Designing a minibinder against CheY

A phenylalanine on a helix of CheY, a chemotaxis protein from Pontibacillus, marks the site in question. With a nearby leucine, a proline and a second phenylalanine, it forms a hydrophobic patch with a polar rim. The starting binder, 83 residues long, covers this patch with its first and third helices. All structures and effects on binding described here are computed, not measured, and may be mistaken.

Target sequence: MYSVMLVDDSKLTRSFLKDQLTNSNYHVIAEAADGLEAIELFRLHKPDVTVLDIMIPYYCGMSCLRKMLEIDPTSSIIMCSSIGQQYHIQQSLCLGAKDYIVKPQFNSLKTVLDNVISSI

Starting binder: SDDDDVGESREELEEIGAEAMQMFEELERQGMGTRRELREIRRMLRRFKRDMQRKSRRSLLRQLYKIAVRILLIARRAYAAAQ

Predicted complex (target, then binder):
């Protein structure tokens, strides 16, 4: 069983992501709605995987990505964002994100998680 | 318990339903989507509101998922065209 943290200010989006993980090897142990909360919960829970939106209050998801990888460079972080432009995808991967999901392709979440976990 | 699930579930569904409505209103404000697409989403939102007292939490969440997918695909198309 792998632990997952969800970071997105939309309760609707977090509900969709949780639904995608129903009856899977993944369980959601933490949810954050902003960047400060995300960092606190990341340190506390040390999730196996973090699913991270870019457009979140107070601190953008790119800043959270950098900070999380400073805390733990081996952590698996997957971006899940409405921003689908190639520049932002490439920037996230360059910073160390393992993969990028463009909303509303929520149904790819389990496959993306499986690929990331199998590559460790 | 069942009582906790029912009360909490209804409030959560109302919250995420309101969130979906706000997403649609923003889409309309920005002039995104064809007349047909907007009409379809309005119909789906009316159905969701009508079904709130009659359908299961899972069924209502599935309705909201379909609404949100349509909204986000329209928005993504509009942003791609602007670039």
């Amino acid at each position: 069983m792998y632990s997952v943290m969800l970071v997105d200010d939309s309760k609707l989006t977090r509900s969709f992501l949780k639904d995608q993980l129903t009856n899977s090897n993944y369980h959601v142990i933490a949810e954050a709605a902003d960047g400060l909360e995300a960092i606190e919960l990341f340190r506390l829970h040390k999730p196996d995987v973090t699913v991270l939106d870019i457009m979140i209050p107070y601190y953008c998801g790119m800043s959270c990505l950098r900070k999380m990888l400073e805390i733990d460079p081996t952590s698996s972080i997957i971006m899940c964002s409405s921003i689908g432009q190639q520049y932002h995808i490439q920037q996230s991967l360059c910073l160390g994100a393992k993969d990028y999901i463009v909303k509303p392709q929520f149904n790819s979440l389990k496959t993306v998680l499986d690929n990331v976990i199998s590559s460790i | 318990s069942d009582d906790d699930d029912v009360g909490e579930s209804r409030e959560e569904l109302e919250e995420i339903g309101a969130e979906a409505m706000q997403m649609f209103e923003e889409l309309e404000r920005q002039g995104m989507g064809t007349r047909r697409e907007l009409r379809e989403i309005r119909r789906m939102l009316r159905r969701f509101k009508r079904d709130m007292q009659r359908k299961s939490r899972r069924s209502l969440l599935r309705q909201l998922y379909k609404i949100a997918v349509r909204i986000l695909l329209i928005a993504r198309r509009a942003y791609a065209a602007a670039q």

1. Mutating binder alanine 68 to glutamine decreases predicted affinity sharply. In the starting design, the running best for now, this helix 3 methyl group rests against target Phe16. The variant has no reliable bound arrangement, probably because a longer, polar side chain fits poorly against the ring.

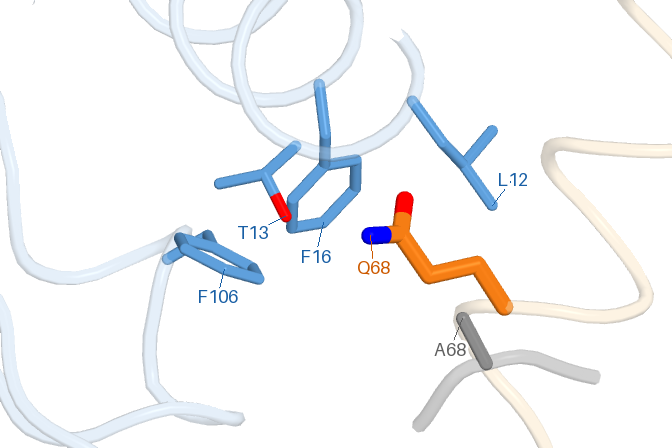
Alanine 68 to glutamine near target Leu12, Phe16 and Phe106, with the old side chain gray, the new one orange and target residues blue. Each close-up shows one of several predicted models, with close polar atoms joined by dashes; a bond that most other predictions lack is treated as absent in the text.

2. With binder tyrosine 65 changed to histidine, predicted affinity decreases greatly. The tyrosine spans target Phe16 and Phe106. A smaller, more polar ring may cover them less well, though the modelled complex is too uncertain to show it.

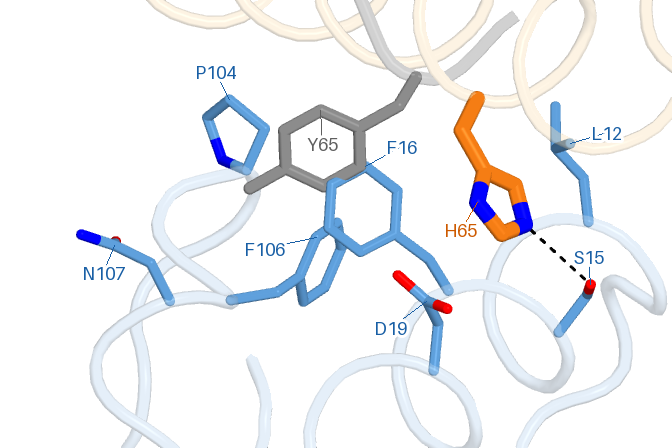
Tyrosine 65 to histidine, beside target Phe16, Asp19 and Phe106.

3. Changing binder glutamate 15 to lysine and leucine 64 to tyrosine brings a large decrease in predicted affinity. The glutamate forms a salt bridge with target Lys11, and the leucine touches target Leu12. The variant cannot be placed reliably, and either charge repulsion or crowding could be responsible.

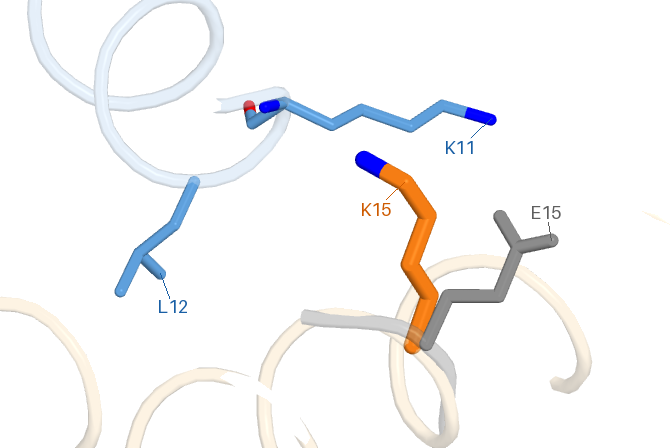
Glutamate 15 to lysine, overlaid on the earlier pose near target Lys11 and Leu12.

4. Three helix 3 mutations, leucine 61 to tyrosine, tyrosine 65 to lysine and leucine 73 to arginine, decrease predicted affinity steeply. Between them, the original side chains cover target Phe16, Phe106 and Pro104. No convincing complex emerges, plausibly because two charges now face a nonpolar surface.

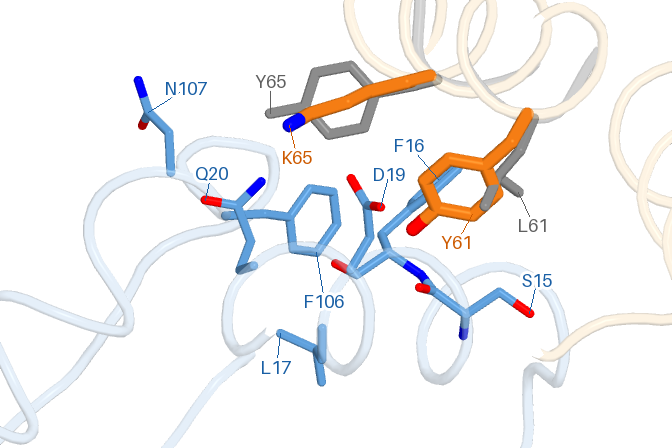
Leucine 61 to tyrosine and tyrosine 65 to lysine, overlaid on the earlier pose near target Phe16, Asp19 and Phe106.

5. When binder glutamate 19 becomes arginine and arginine 76 becomes lysine, predicted affinity decreases sharply. Glu19 hydrogen bonds to target Ser10 and the backbone of Lys11 and Leu12, whereas Arg76 only grazes the target. The new geometry is uncertain, but a carboxylate suits the backbone amides at the start of a helix, and arginine probably cannot stand in.

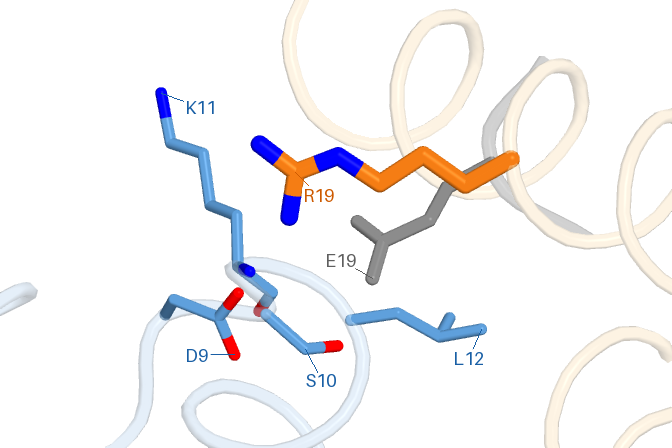
Glutamate 19 to arginine, overlaid on the earlier pose near target Ser10, Lys11 and Leu12.

6. Binder leucine 64 to tyrosine, now paired with tyrosine 65 to isoleucine, greatly decreases predicted affinity. The original pair contacts target Leu12, Phe16 and Phe106, and the variant finds no clear seat. Extra bulk at 64, the lost ring at 65, or both may be to blame.

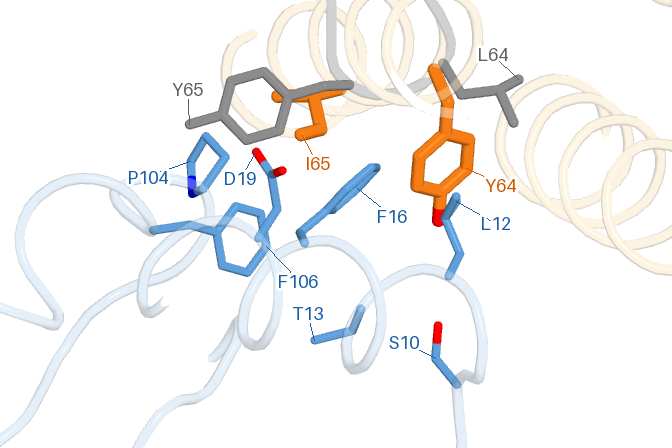
Leucine 64 to tyrosine and tyrosine 65 to isoleucine, overlaid on the earlier pose near target Leu12, Phe16 and Phe106.

7. On binder helix 1, isoleucine 16 to arginine causes a large decrease in predicted affinity. The isoleucine lies against target Lys11 and Leu12. Arginine would put a positive charge beside that lysine, which may explain the lack of a well-defined complex.

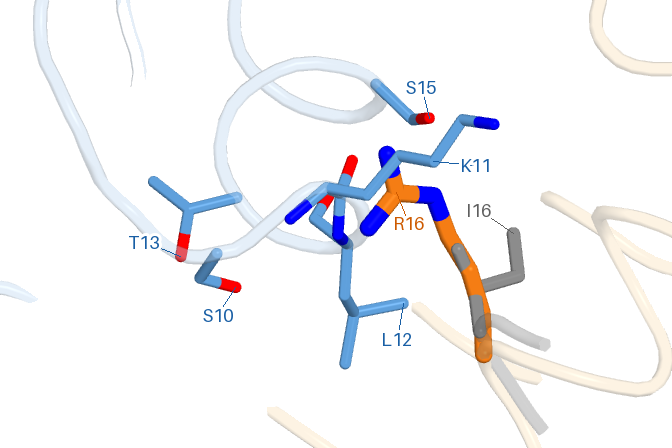
Isoleucine 16 to arginine, overlaid on the earlier pose near target Lys11, Leu12 and Ser15.

8. Changing binder isoleucine 16 to phenylalanine, methionine 23 to glutamine and leucine 61 to arginine increases predicted affinity greatly. The new ring keeps the contacts with target Lys11 and Leu12 and reaches Ser15. Gln23 hydrogen bonds to target Ser10, where methionine only brushed Leu12. Arg61 trades packing against target Phe16 for hydrogen bonds to Ser15 and a salt bridge with Asp19. Elsewhere, helix 3 gains contacts with target Ser82, Val102 and Lys103, while binder Glu19 and Tyr65 lose some packing. Better pairing with the polar rim is a likely reason, though no single mutation can be credited. All three carry forward in the new running best.

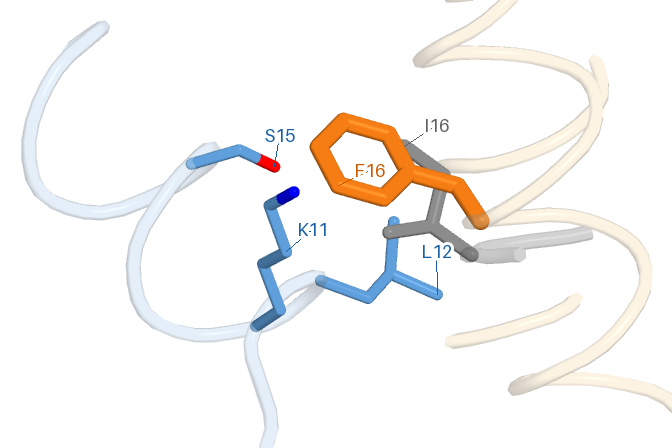
Isoleucine 16 to phenylalanine, beside target Lys11, Leu12 and Ser15.

9. Binder alanine 68 to methionine with leucine 72 to lysine decreases predicted affinity steeply against this running best. Ala68 meets target Phe16, and Leu72 lies against target Lys103, Pro104 and Phe106. No dependable arrangement results, perhaps because bulk and charge intrude on the hydrophobic centre.

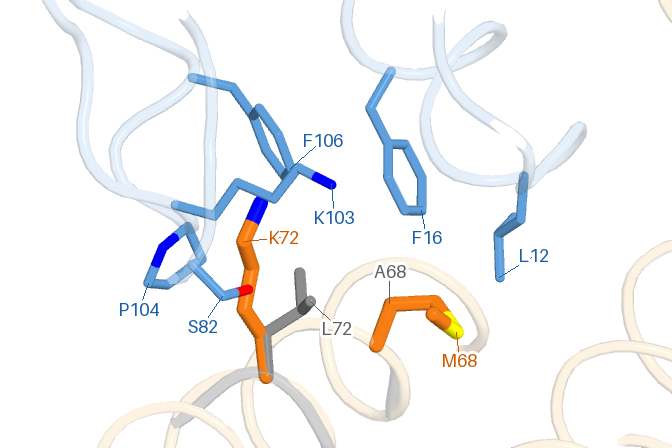
Alanine 68 to methionine and leucine 72 to lysine, overlaid on the earlier pose near target Phe16, Pro104 and Phe106.

10. Mutating binder phenylalanine 16 to tryptophan and arginine 76 to valine sharply decreases predicted affinity. In the running best, Arg76 touches target Val102 and hydrogen bonds to the Lys103 backbone. Valine cannot make that bond, and tryptophan may be too large beside target Leu12, but the variant's placement is unresolved.

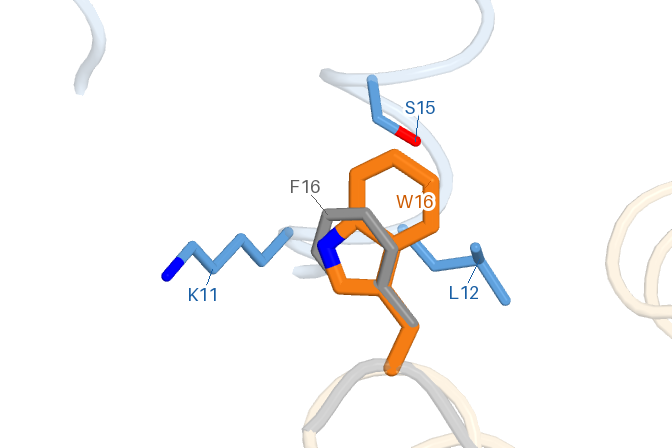
Binder phenylalanine 16 to tryptophan, overlaid on the earlier pose near target Lys11, Leu12 and Ser15.

11. With binder arginine 61 to histidine, tyrosine 65 to valine and arginine 76 to isoleucine, predicted affinity decreases by a wide margin. The complex is poorly defined. Presumably these shorter side chains struggle to reach their former target partners, including Asp19, Phe16 and Val102 respectively.

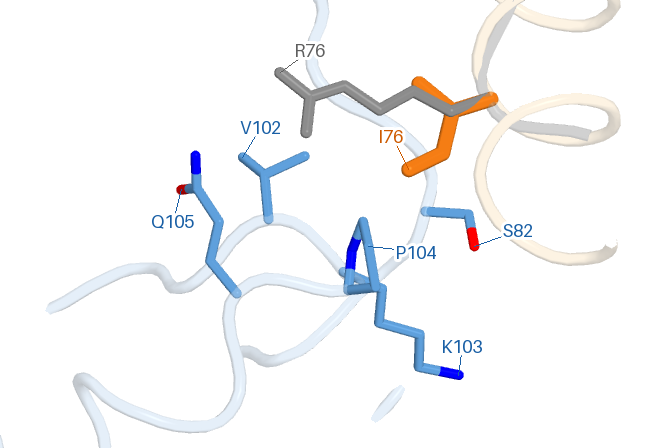
Arginine 76 to isoleucine, overlaid on the earlier pose near target Val102, Lys103 and Pro104.

12. Binder phenylalanine 16 to tyrosine, together with glutamate 19 to glutamine, gives a large decrease in predicted affinity. Tyrosine keeps the ring's contacts. Gln19 hydrogen bonds to the backbone of target Asp9 and Lys11 but loses the bonds to Ser10 and the Leu12 backbone, making the missing carboxylate the likelier cause.

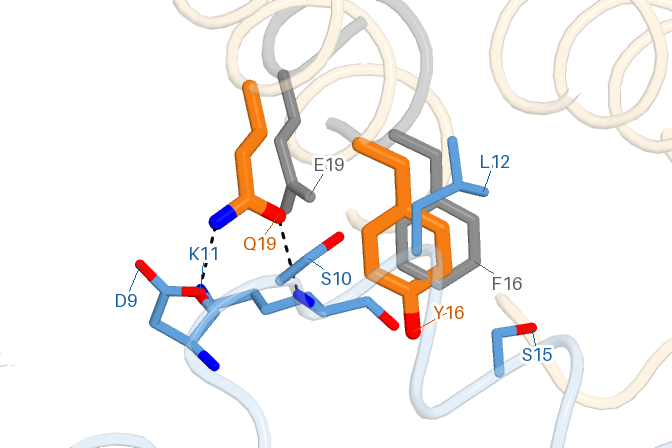
Glutamate 19 to glutamine and binder phenylalanine 16 to tyrosine, beside target Asp9, Ser10, Lys11 and Leu12.

13. Changing binder glutamate 26 to serine and alanine 75 to lysine increases predicted affinity, and both join the running best. Neither original residue has a steady target partner. Ser26 still has none and Lys75 only skims target Ser82, so these contacts do not explain the gain.

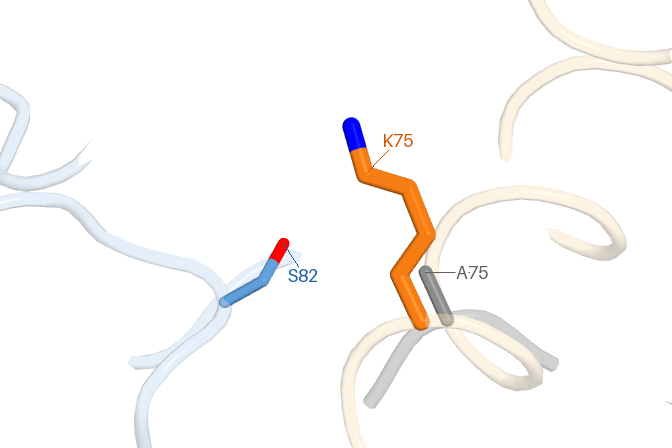
Alanine 75 to lysine, beside target Ser82.

14. Reversing a charge, binder arginine 76 to glutamate, decreases predicted affinity greatly. Packing against target Val102 gives way to glancing contacts with Ser82, Val102 and Lys103. Binder Arg61 also loses a contact it makes with target Phe16 in the running best. Arginine's reach or charge seems to matter at 76.

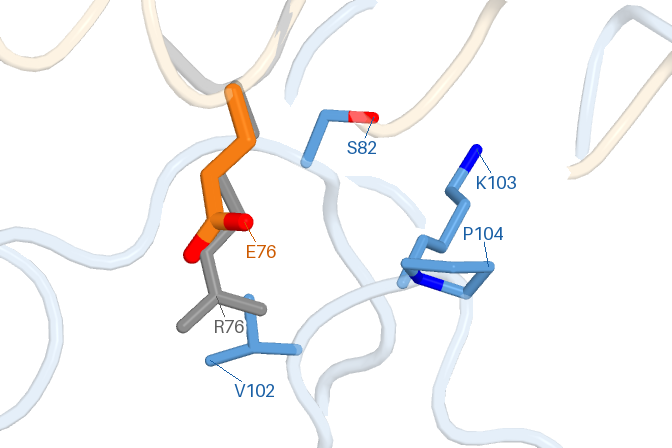
Arginine 76 to glutamate, beside target Ser82, Val102 and Lys103.

15. For binder arginine 76 to tryptophan, the decrease in predicted affinity is also large. The arginine rests on target Val102, whereas the variant has no trustworthy bound position. A rigid ring apparently cannot replace a flexible, charged chain here.

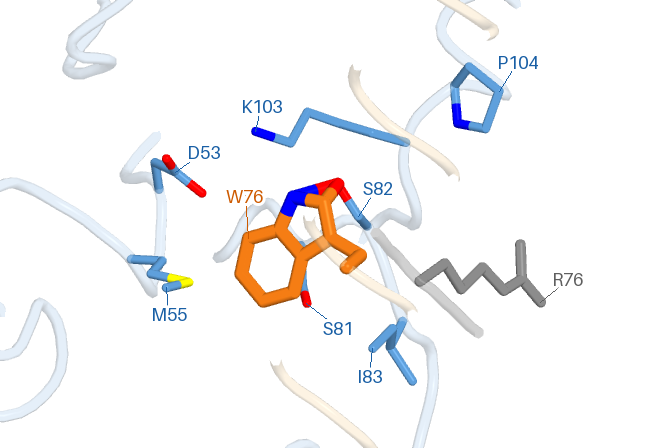
Arginine 76 to tryptophan, near target Met55, Ser82 and Lys103.

16. On its own, binder phenylalanine 16 to tyrosine leaves predicted affinity about unchanged, and the running best keeps phenylalanine. Either ring contacts target Lys11, Leu12 and Ser15, although a hydrogen bond from the binder's Ala80 backbone to target Gln85 disappears. This supports the Glu19 mutation as the cause of the decrease in variant 12.

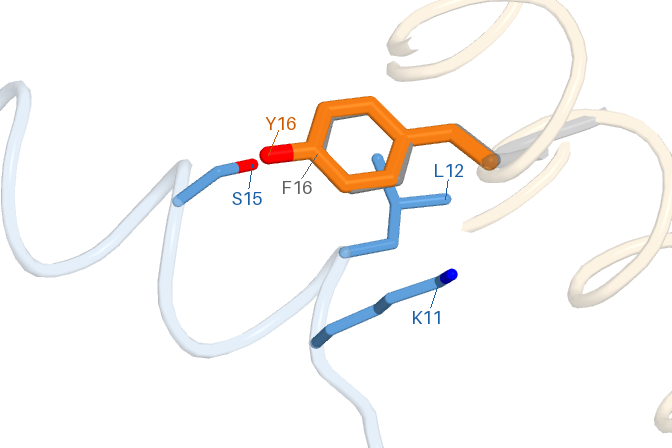
Binder phenylalanine 16 to tyrosine, beside target Lys11, Leu12 and Ser15.

17. In the loop before binder helix 1, glutamate 8 to tyrosine increases predicted affinity and is kept. Glutamate hardly reaches target Ser15, but tyrosine lies against it and hydrogen bonds to its backbone and to target Asp19. Binder Glu19 regains packing with target Leu12 as binder Leu64 loses it, and the Ala80 bond to target Gln85 goes. The new rim contacts probably outweigh those losses.

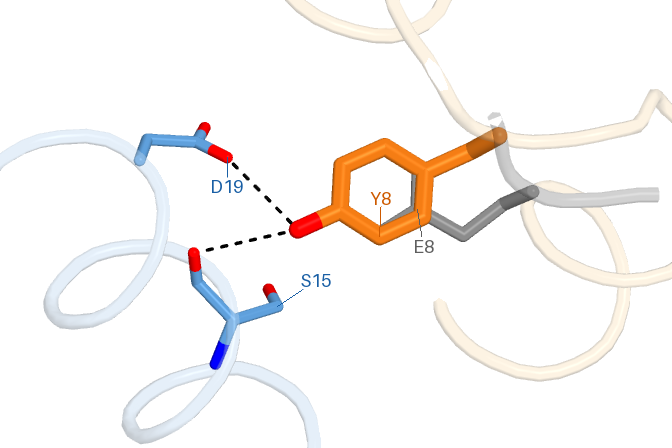
Glutamate 8 to tyrosine, beside target Ser15 and Asp19.

Variant 17 is the best overall, with predicted affinity far above that of the start. It carries Tyr8, Phe16, Gln23, Ser26, Arg61 and Lys75.

Final binder: SDDDDVGYSREELEEFGAEAMQQFESLERQGMGTRRELREIRRMLRRFKRDMQRKSRRSLRRQLYKIAVRILLIKRRAYAAAQ

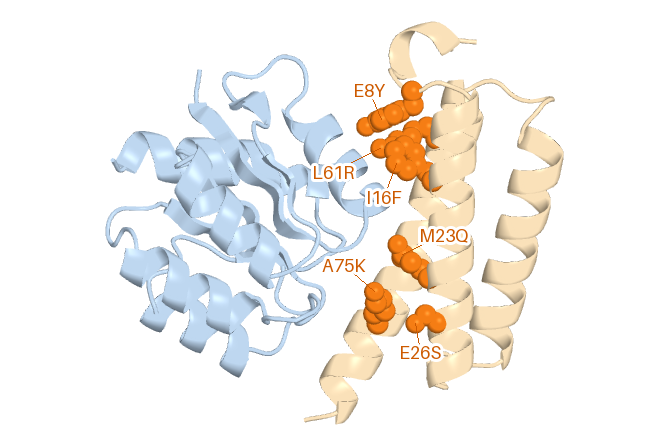
The final complex, with the target pale blue, the binder pale orange and side chains that differ from the start as orange spheres.

The predictions favor a close, uncharged cover for the target's hydrophobic patch: binder Tyr65 and a small Ala68 over target Phe16, with aliphatic Val69, Leu72 and Leu73 around target Pro104. At binder position 16, phenylalanine or tyrosine suits the surface formed by target Lys11, Leu12 and Ser15.

Around the rim, they favor specific polar partners. Binder Glu19 offers a carboxylate to target Ser10 and the adjoining backbone, with binder Gln23 alongside. Binder Tyr8 and Arg61 both engage target Ser15 and Asp19, and binder Arg76 reaches target Val102. The changes to avoid, some tested only in combination, are enlarging Ala68, replacing Tyr65, Glu19 or Arg76, adding charge over the hydrophobic centre, and placing positive side chains beside target Lys11.